# Side-chain substitutions in a minibinder against an Actinoplanes PRC-barrel protein

The starting design is an 86-residue helical minibinder that lays its first helix across a PRC-barrel domain-containing protein from Actinoplanes. Every structure and effect reported here is computed, not measured.

Target sequence: MLTQNDIFQLSDATVYDFDGDKIGSVGQVFLDARTGDPEWVTVRTGLFGTKETFVPLQRASVDGDRLTVPVDKATVKDAPRIDADSALTFAEEKELYEYYGSPALAPGATRARLRKHVMTEEQPGSRH

Starting design: SEERRKYAMELVQLLNRLKKNKRKAKKGDKEARAIAIEAGKEIIDFLEEGKGLRLILESVSNEEFEKLRKQWLAFTRKVVKELEAQ

Modelled complex:
Amino acid sequence: MLTQNDIFQLSDATVYDFDGDKIGSVGQVFLDARTGDPEWVTVRTGLFGTKETFVPLQRASVDGDRLTVPVDKATVKDAPRIDADSALTFAEEKELYEYYGSPALAPGATRARLRKHVMTEEQPGSRH
Amino acid sequence: SEERRKYAMELVQLLNRLKKNKRKAKKGDKEARAIAIEAGKEIIDFLEEGKGLRLILESVSNEEFEKLRKQWLAFTRKVVKELEAQ
Repeated sequence: MLTQNDIFQLSDATVYDFDGDKIGSVGQVFLDARTGDPEWVTVRTGLFGTKETFVPLQRASVDGDRLTVPVDKATVKDAPRIDADSALTFAEEKELYEYYGSPALAPGATRARLRKHVMTEEQPGSRH
Repeated sequence: SEERRKYAMELVQLLNRLKKNKRKAKKGDKEARAIAIEAGKEIIDFLEEGKGLRLILESVSNEEFEKLRKQWLAFTRKVVKELEAQ
């Protein structure tokens, strides 16, 4: 299971599926707000790496700069296109979980949301 | 722990900011270049101070911790220097 220990490795990793096929390079890392552990990455694919696609880190492993994920390359290529430049909405997160077949985040069962840092001002007197 | 989680969130936010703005800077966005440089310098400060990284890597030996910290400092300093050179 990937943890906070793996943040730097993940940030600089290349993503492969179980068959060893290269999916792409990691774009951004998204942590679970409750645990602080990595939950999603975006993977940059396509010509010039311009497409970013969310990939779940559940049951993933990292070794050196190689991130192996339990979804195949074709599944990632067909995943919902979601804007990686802002925080995931509840609807977007639910859509991702439904697509990948992960246990659905039950509506109202948890208030945790995946957070992506955005280029915005910090709130006075608080930290995020 | 809560403190470890807060440092991990801070580091990820800085790394994501650096990577996003570095990509935009390569396309000529001067404002993004400045933001990427600032994010890179904040990562350098975080790594040099070392407290947050020690907590994030609490399960790693002191020897491996120092090896990783030095590697990531060298990498990030190179990235900032390249950005500053345009």

Along binder helix 1, R4 and A8 meet target Q4, while M9, L11, V12 and L15 cover a hydrophobic patch formed by target I7, F8, V29 and L31. Binder R5, N16 and K19 hydrogen-bond to the target backbone. From the other helices, binder L47 and W72 reach target F8, and binder I56 and L57 rest on target Q4 and N5, respectively.

## The hydrophobic patch and its polar border

The V12Q mutant should bind the target far less avidly than the starting design. Binder V12, in helix 1, sits against target I7, V29 and L31, and with glutamine there the binder cannot be placed reliably. A polar amide probably fares badly among side chains that offer it no hydrogen bonds.

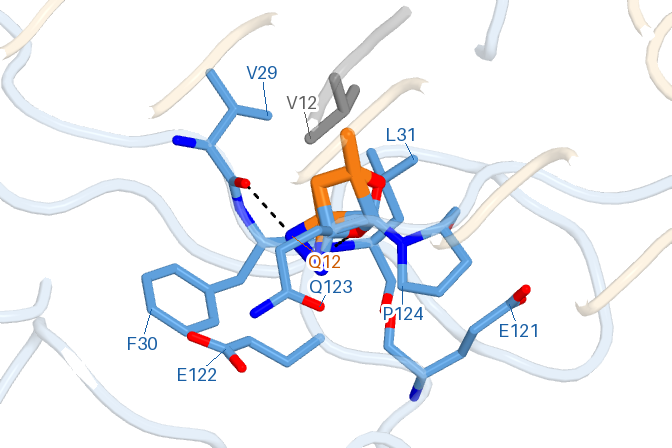
Binder substitution V12Q near target V29, F30 and L31, with the old side chain gray, the new one orange and target residues blue. These views use one predicted model apiece and draw its polar contacts as dashes; a bond that most other predictions lack is treated as absent in the text.

I56Y reads as a probable loss in predicted affinity relative to the starting design. The isoleucine in binder helix 3 leans on target Q4, whereas the mutant has no dependable binding geometry. The tyrosine ring may be too bulky for this spot.

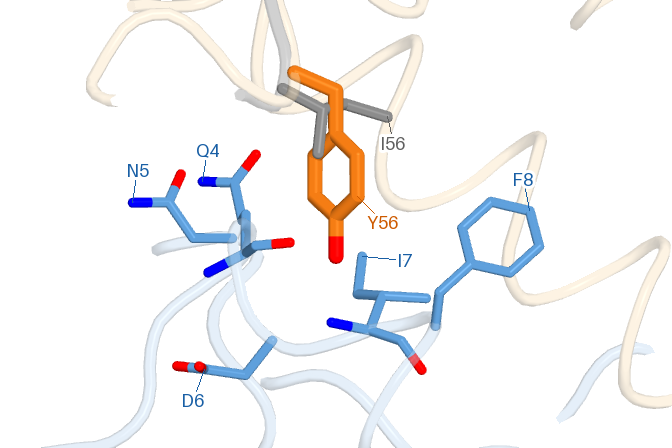
I56Y laid onto the earlier design's pose, with target Q4, N5, I7 and F8.

With the starting design as the baseline, N16D lowers predicted affinity. Binder N16, in helix 1, touches target Q28 and hydrogen-bonds to the backbone of target V29. The mutant's placement is uncertain, but the chemistry suggests a cause: aspartate keeps the shape of asparagine while losing its hydrogen-bond donor and adding a charge that is costly to bury.

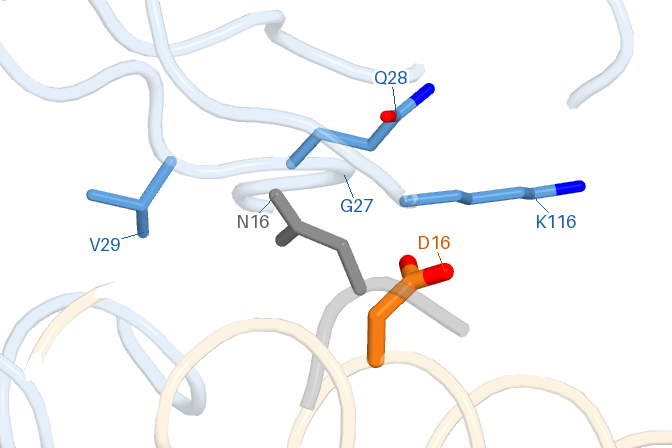
N16D beside target G27, Q28 and V29.

The W72F complex is modelled to be about as tight as the starting one. Tryptophan and phenylalanine at this helix 4 position both contact target F8, so the larger ring seems to offer nothing extra. The substitution is not carried forward.

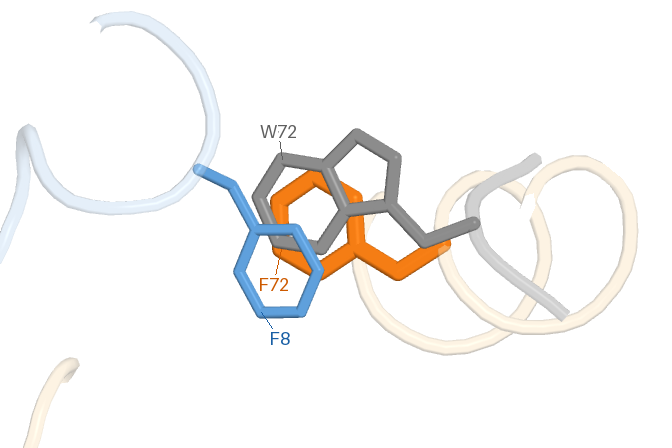
W72F next to target F8.

Compared with the starting design, L57D is expected to produce looser binding. Binder L57, in helix 3, lies against target N5, and the aspartate mutant yields no trustworthy arrangement of the two chains. A short, strongly hydrated carboxylate is probably a poor replacement for the packing surface of leucine.

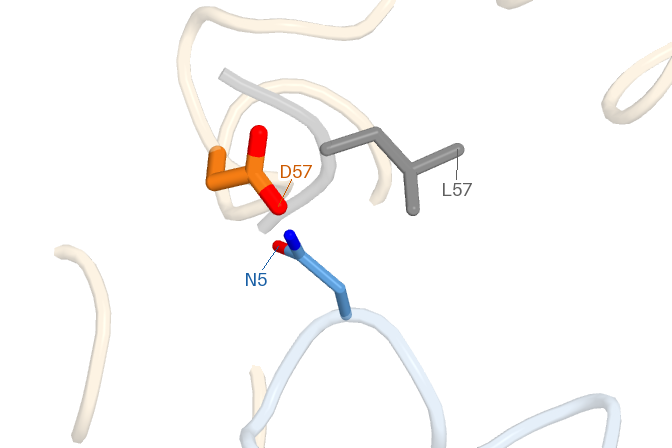
L57D superimposed on the earlier design's pose, with target N5.

## Around target Q4 and F8

The binder with L15P/W72S should bind far less avidly than the starting design. Binder L15 in helix 1 and W72 in helix 4 both touch target F8, and the double mutant cannot be positioned with confidence. Proline may disrupt the main binding helix, and serine may leave target F8 exposed, but their effects cannot be separated.

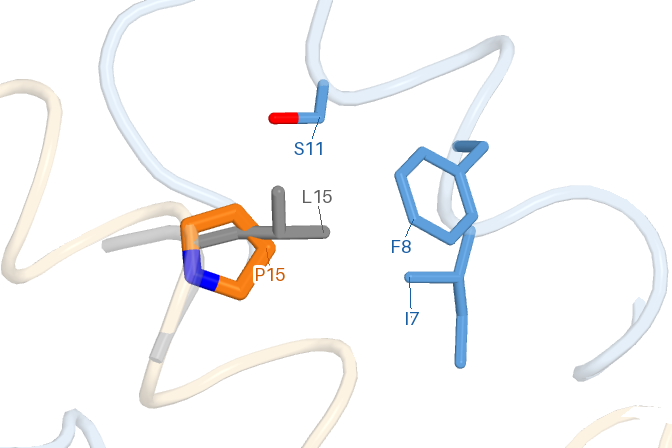
L15P laid onto the earlier design's pose, with target I7, F8 and S11.

For A8M, the prediction points to a large loss in affinity from the starting design. The methyl group of binder A8 lies where helix 1 passes target Q4. No reliable complex emerges with methionine, possibly because a long side chain holds the helix away from the target.

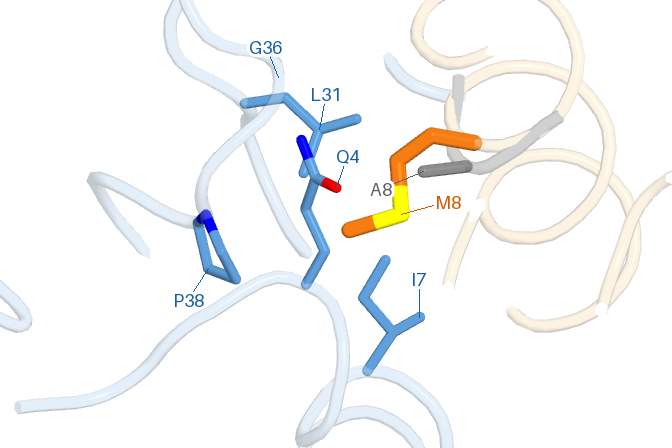
A8M among target Q4, I7, L31 and G36.

Taking the starting design as the baseline, W72Q greatly raises predicted affinity. Glutamine still contacts target F8, but the binder shifts on the target, so that binder L68 meets that ring and binder L47 leaves it. Since phenylalanine at position 72 makes little difference, the benefit may come from a slimmer, flexible side chain that lets helix 4 settle differently. W72Q is carried forward, and this mutant becomes the best design so far.

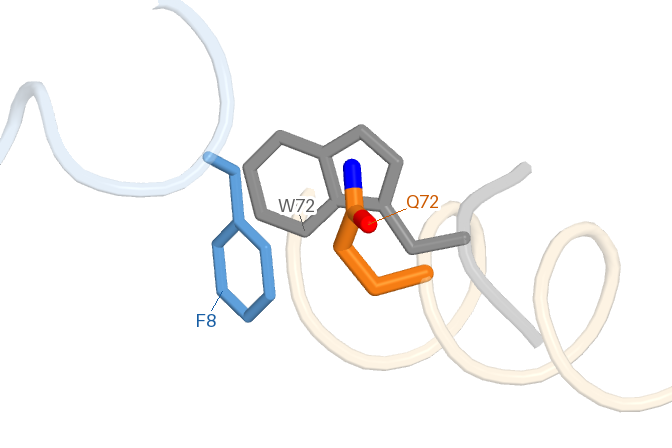
W72Q beside target F8.

## Helix 1 and its neighbours

The K19H/V60H complex is predicted to be less tight than that of the best design so far. Binder K19, in helix 1, hydrogen-bonds to the backbone of target S11 and V26. Histidine still touches and bonds to target S11 but loses the link to V26. In a binder loop, H60 rests on target N5, which valine only grazed, and elsewhere binder L68 leaves target F8. Losing the reach of lysine is a plausible cause, although neither substitution is tested alone.

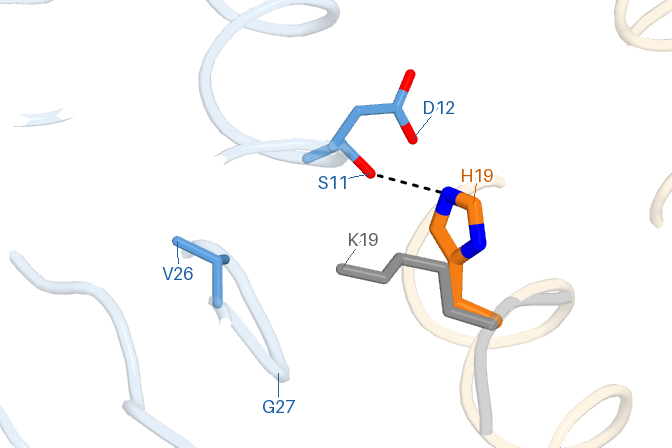
K19H with target S11, D12, V26 and G27.

A8L produces much looser computed binding than the best design so far. Alanine fits against target Q4, whereas the leucine mutant has no well-defined position on the target. Together with A8M, this suggests that there is little room beneath this part of helix 1, even for a hydrophobic side chain.

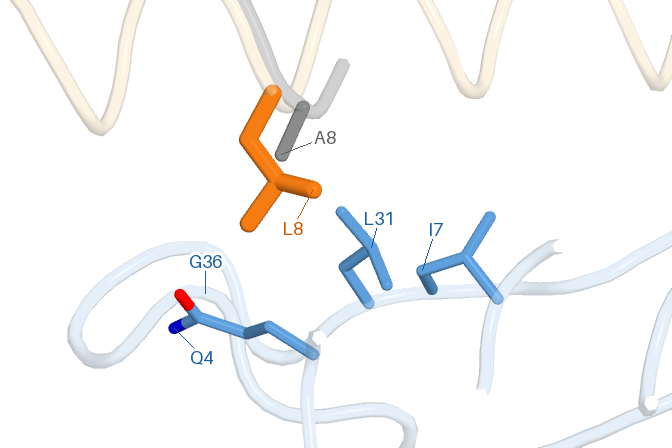
A8L among target Q4, I7, L31 and G36.

The R4Y mutant should bind less avidly than the best design so far. Binder R4, near the start of helix 1, both touches and hydrogen-bonds to target Q4. Tyrosine keeps the packing but bonds to the backbone of target T35 instead. Binder M9 gains contact with target L31, while binder A8 loses target Q4 and binder L11 loses target I7. The new bond may therefore come at the expense of how well the helix is seated.

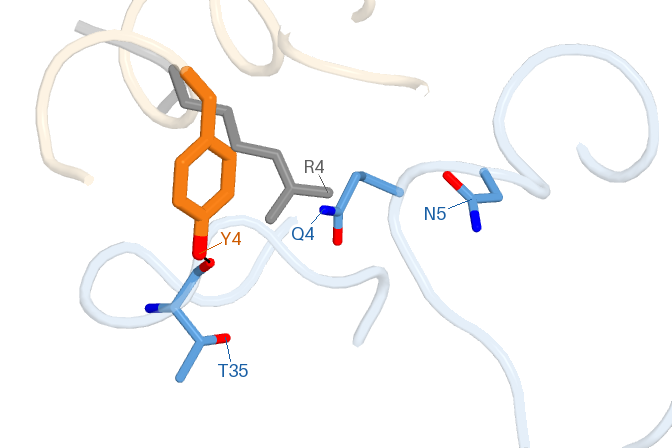
R4Y near target Q4, N5 and T35.

M9F reads as a probable gain in predicted affinity over the best design so far. In that design, the helix 1 methionine only brushes target L31, whereas phenylalanine lies across target L31, D32 and A33. A broad, rigid ring seems to cover the end of this strand and the adjoining loop better than a flexible chain does. M9F is retained alongside W72Q.

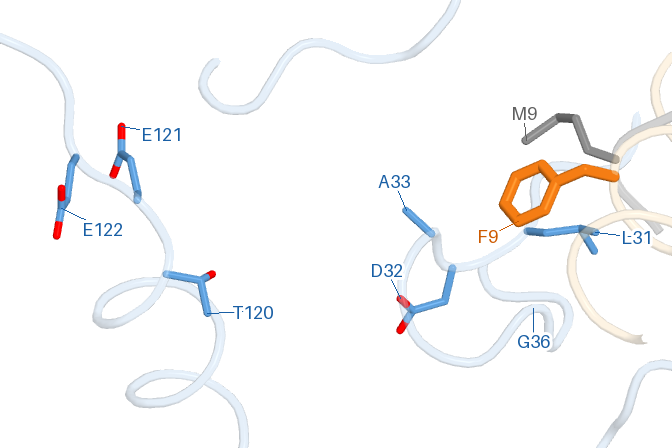
M9F with target L31, D32, A33 and G36.

With M9F/W72Q as the baseline, A8M lowers predicted affinity. In this background the complex can be modelled, and methionine reaches target I7 and L31 as well as Q4, the partner of the original alanine. However, binder R4 loses its hydrogen bond to target N5, binder L11 leaves target I7, and binder L68 leaves target F8. The larger residue appears to make its own contacts by displacing others.

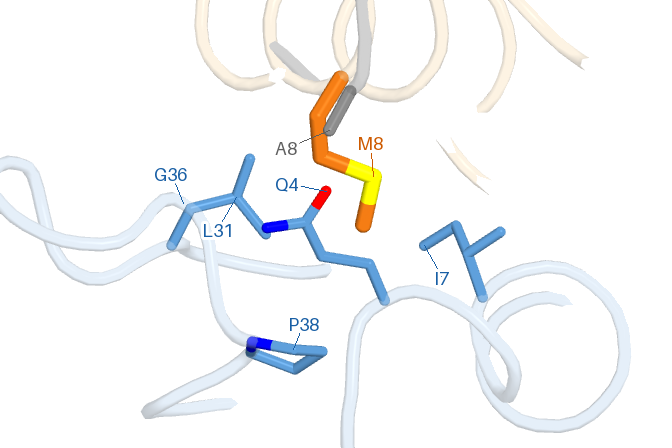
A8M with target Q4, I7, L31 and P38.

## The polar rim

The L57M complex is expected to be about as tight as that of the best design so far. Methionine in helix 3 only skims target N5, against which leucine packs, while binder L47 regains contact with target F8. These changes may offset each other, and the contrast with L57D suggests that staying nonpolar matters more here than exact shape. Leucine is kept.

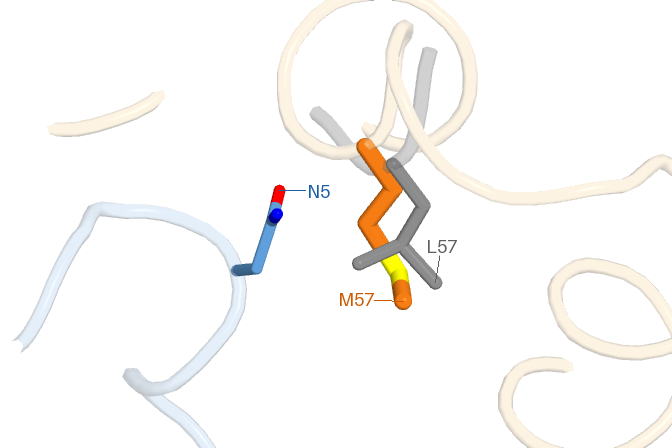
L57M beside target N5.

Compared with the best design so far, Q13N/F75K produces tighter predicted binding. Neither original residue has a consistent contact with the target. In the mutant, N13 in binder helix 1 touches target V118, and K75 in binder helix 4 forms a salt bridge with target D12. Pairing opposite charges is an attractive explanation, but either substitution or both could be responsible. Both are carried forward with M9F/W72Q.

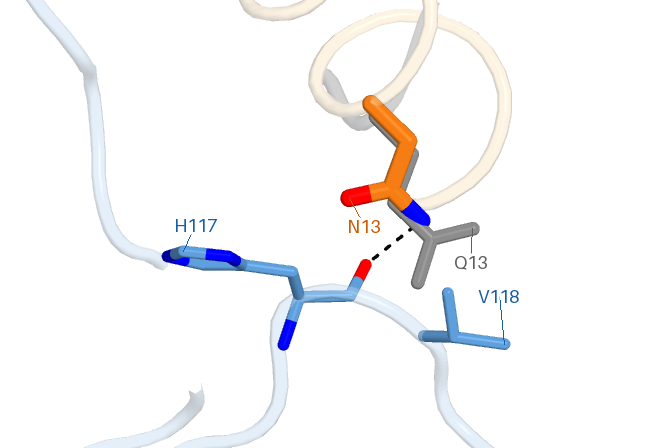
Q13N near target H117 and V118.

The binder with R4Y/R23N should bind less avidly than the best design so far. Tyrosine keeps contact with target Q4 but exchanges the hydrogen bond to target N5 for one to the backbone of target T35. Farther along helix 1, R23N removes a positive charge near target R44, along with most of the packing against it. Binder K19 gains contact with target G27, and binder A8 again loses target Q4. The outcome resembles that of R4Y alone, so the value of relieving the charge repulsion remains unclear.

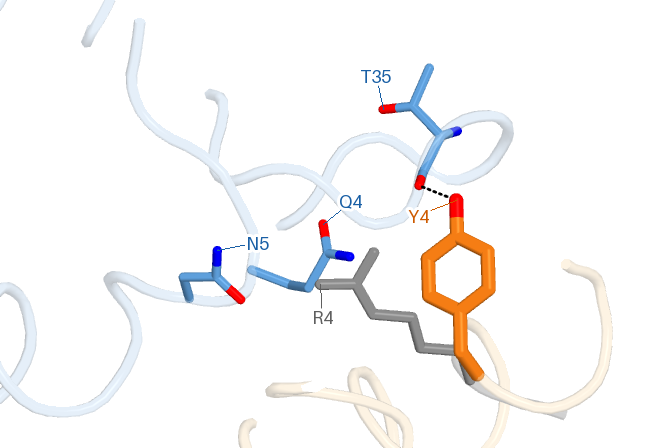
R4Y, from the R4Y/R23N mutant, with target Q4, N5 and T35.

## Leucines facing target F8

For L53K, the prediction indicates a large loss in affinity relative to the best design so far. Binder L53, in helix 3, sits against target F8, whereas lysine finds no lasting partner on the target. Binder L15 also loses target F8, and binder R4 and I56 no longer pack against target Q4, although binder L47 returns to target F8. A charge in this hydrophobic cluster probably unsettles the wider interface.

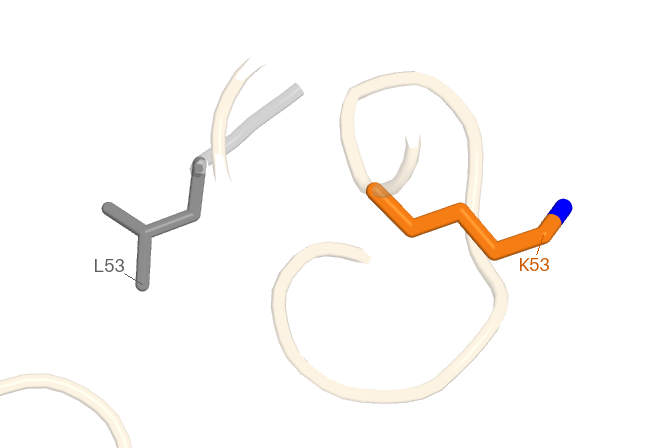
L53K, with the old binder laid onto the new pose and no target residue near enough to draw.

Against the best design so far, L11A keeps predicted affinity at about baseline. Leucine in helix 1 contacts target I7 and F8, while alanine retains only the latter. Binder L47 also comes into contact with target F8, which may compensate for the lost bulk. The substitution is not adopted.

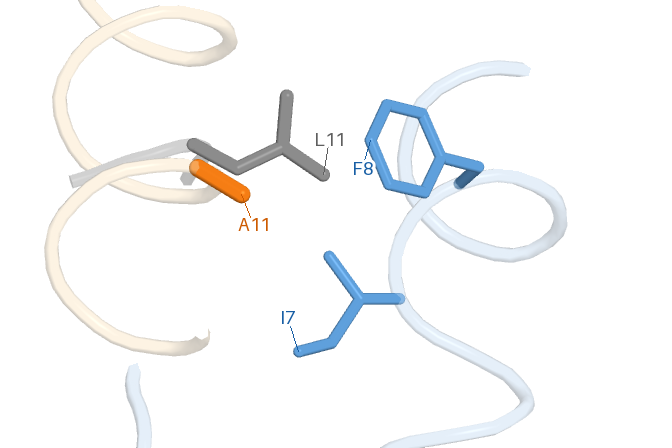
L11A beside target I7 and F8.

## The interface as a whole

The best design overall is M9F/Q13N/W72Q/F75K. It is predicted to bind far more tightly than the starting design, and its interface is modelled with confidence.

Final design: SEERRKYAFELVNLLNRLKKNKRKAKKGDKEARAIAIEAGKEIIDFLEEGKGLRLILESVSNEEFEKLRKQQLAKTRKVVKELEAQ

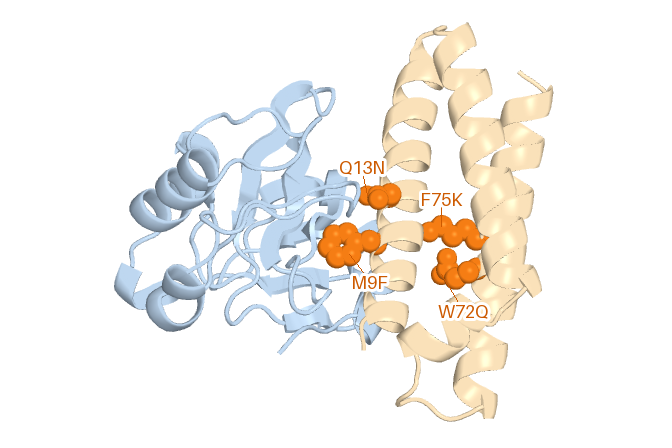
The whole final complex, with the target pale blue, the binder pale orange and the side chains that differ from the start as orange spheres.

The predictions favor a binder that covers target I7, F8, V29 and L31 with mostly nonpolar side chains. Binder V12 lies at the center, L15, L53 and L68 surround target F8, and an aromatic ring at binder position 9 extends the cover toward target A33. Bulk is not favored everywhere: binder position 8 does best with alanine, position 11 tolerates it, and position 72 does better with glutamine than with either aromatic residue examined.

Around this core, the predictions favor keeping binder N16 and K19 as hydrogen-bond donors to the target backbone, and binder R4, I56 and a nonpolar residue 57 against target Q4 and N5. Binder N13 and K75, supported only as a pair, extend the interface to target V118 and D12. The changes to avoid are large side chains at binder position 8, polarity at 12, charge at 16, 53 or 57, tyrosine at 4 or 56, and probably proline within helix 1.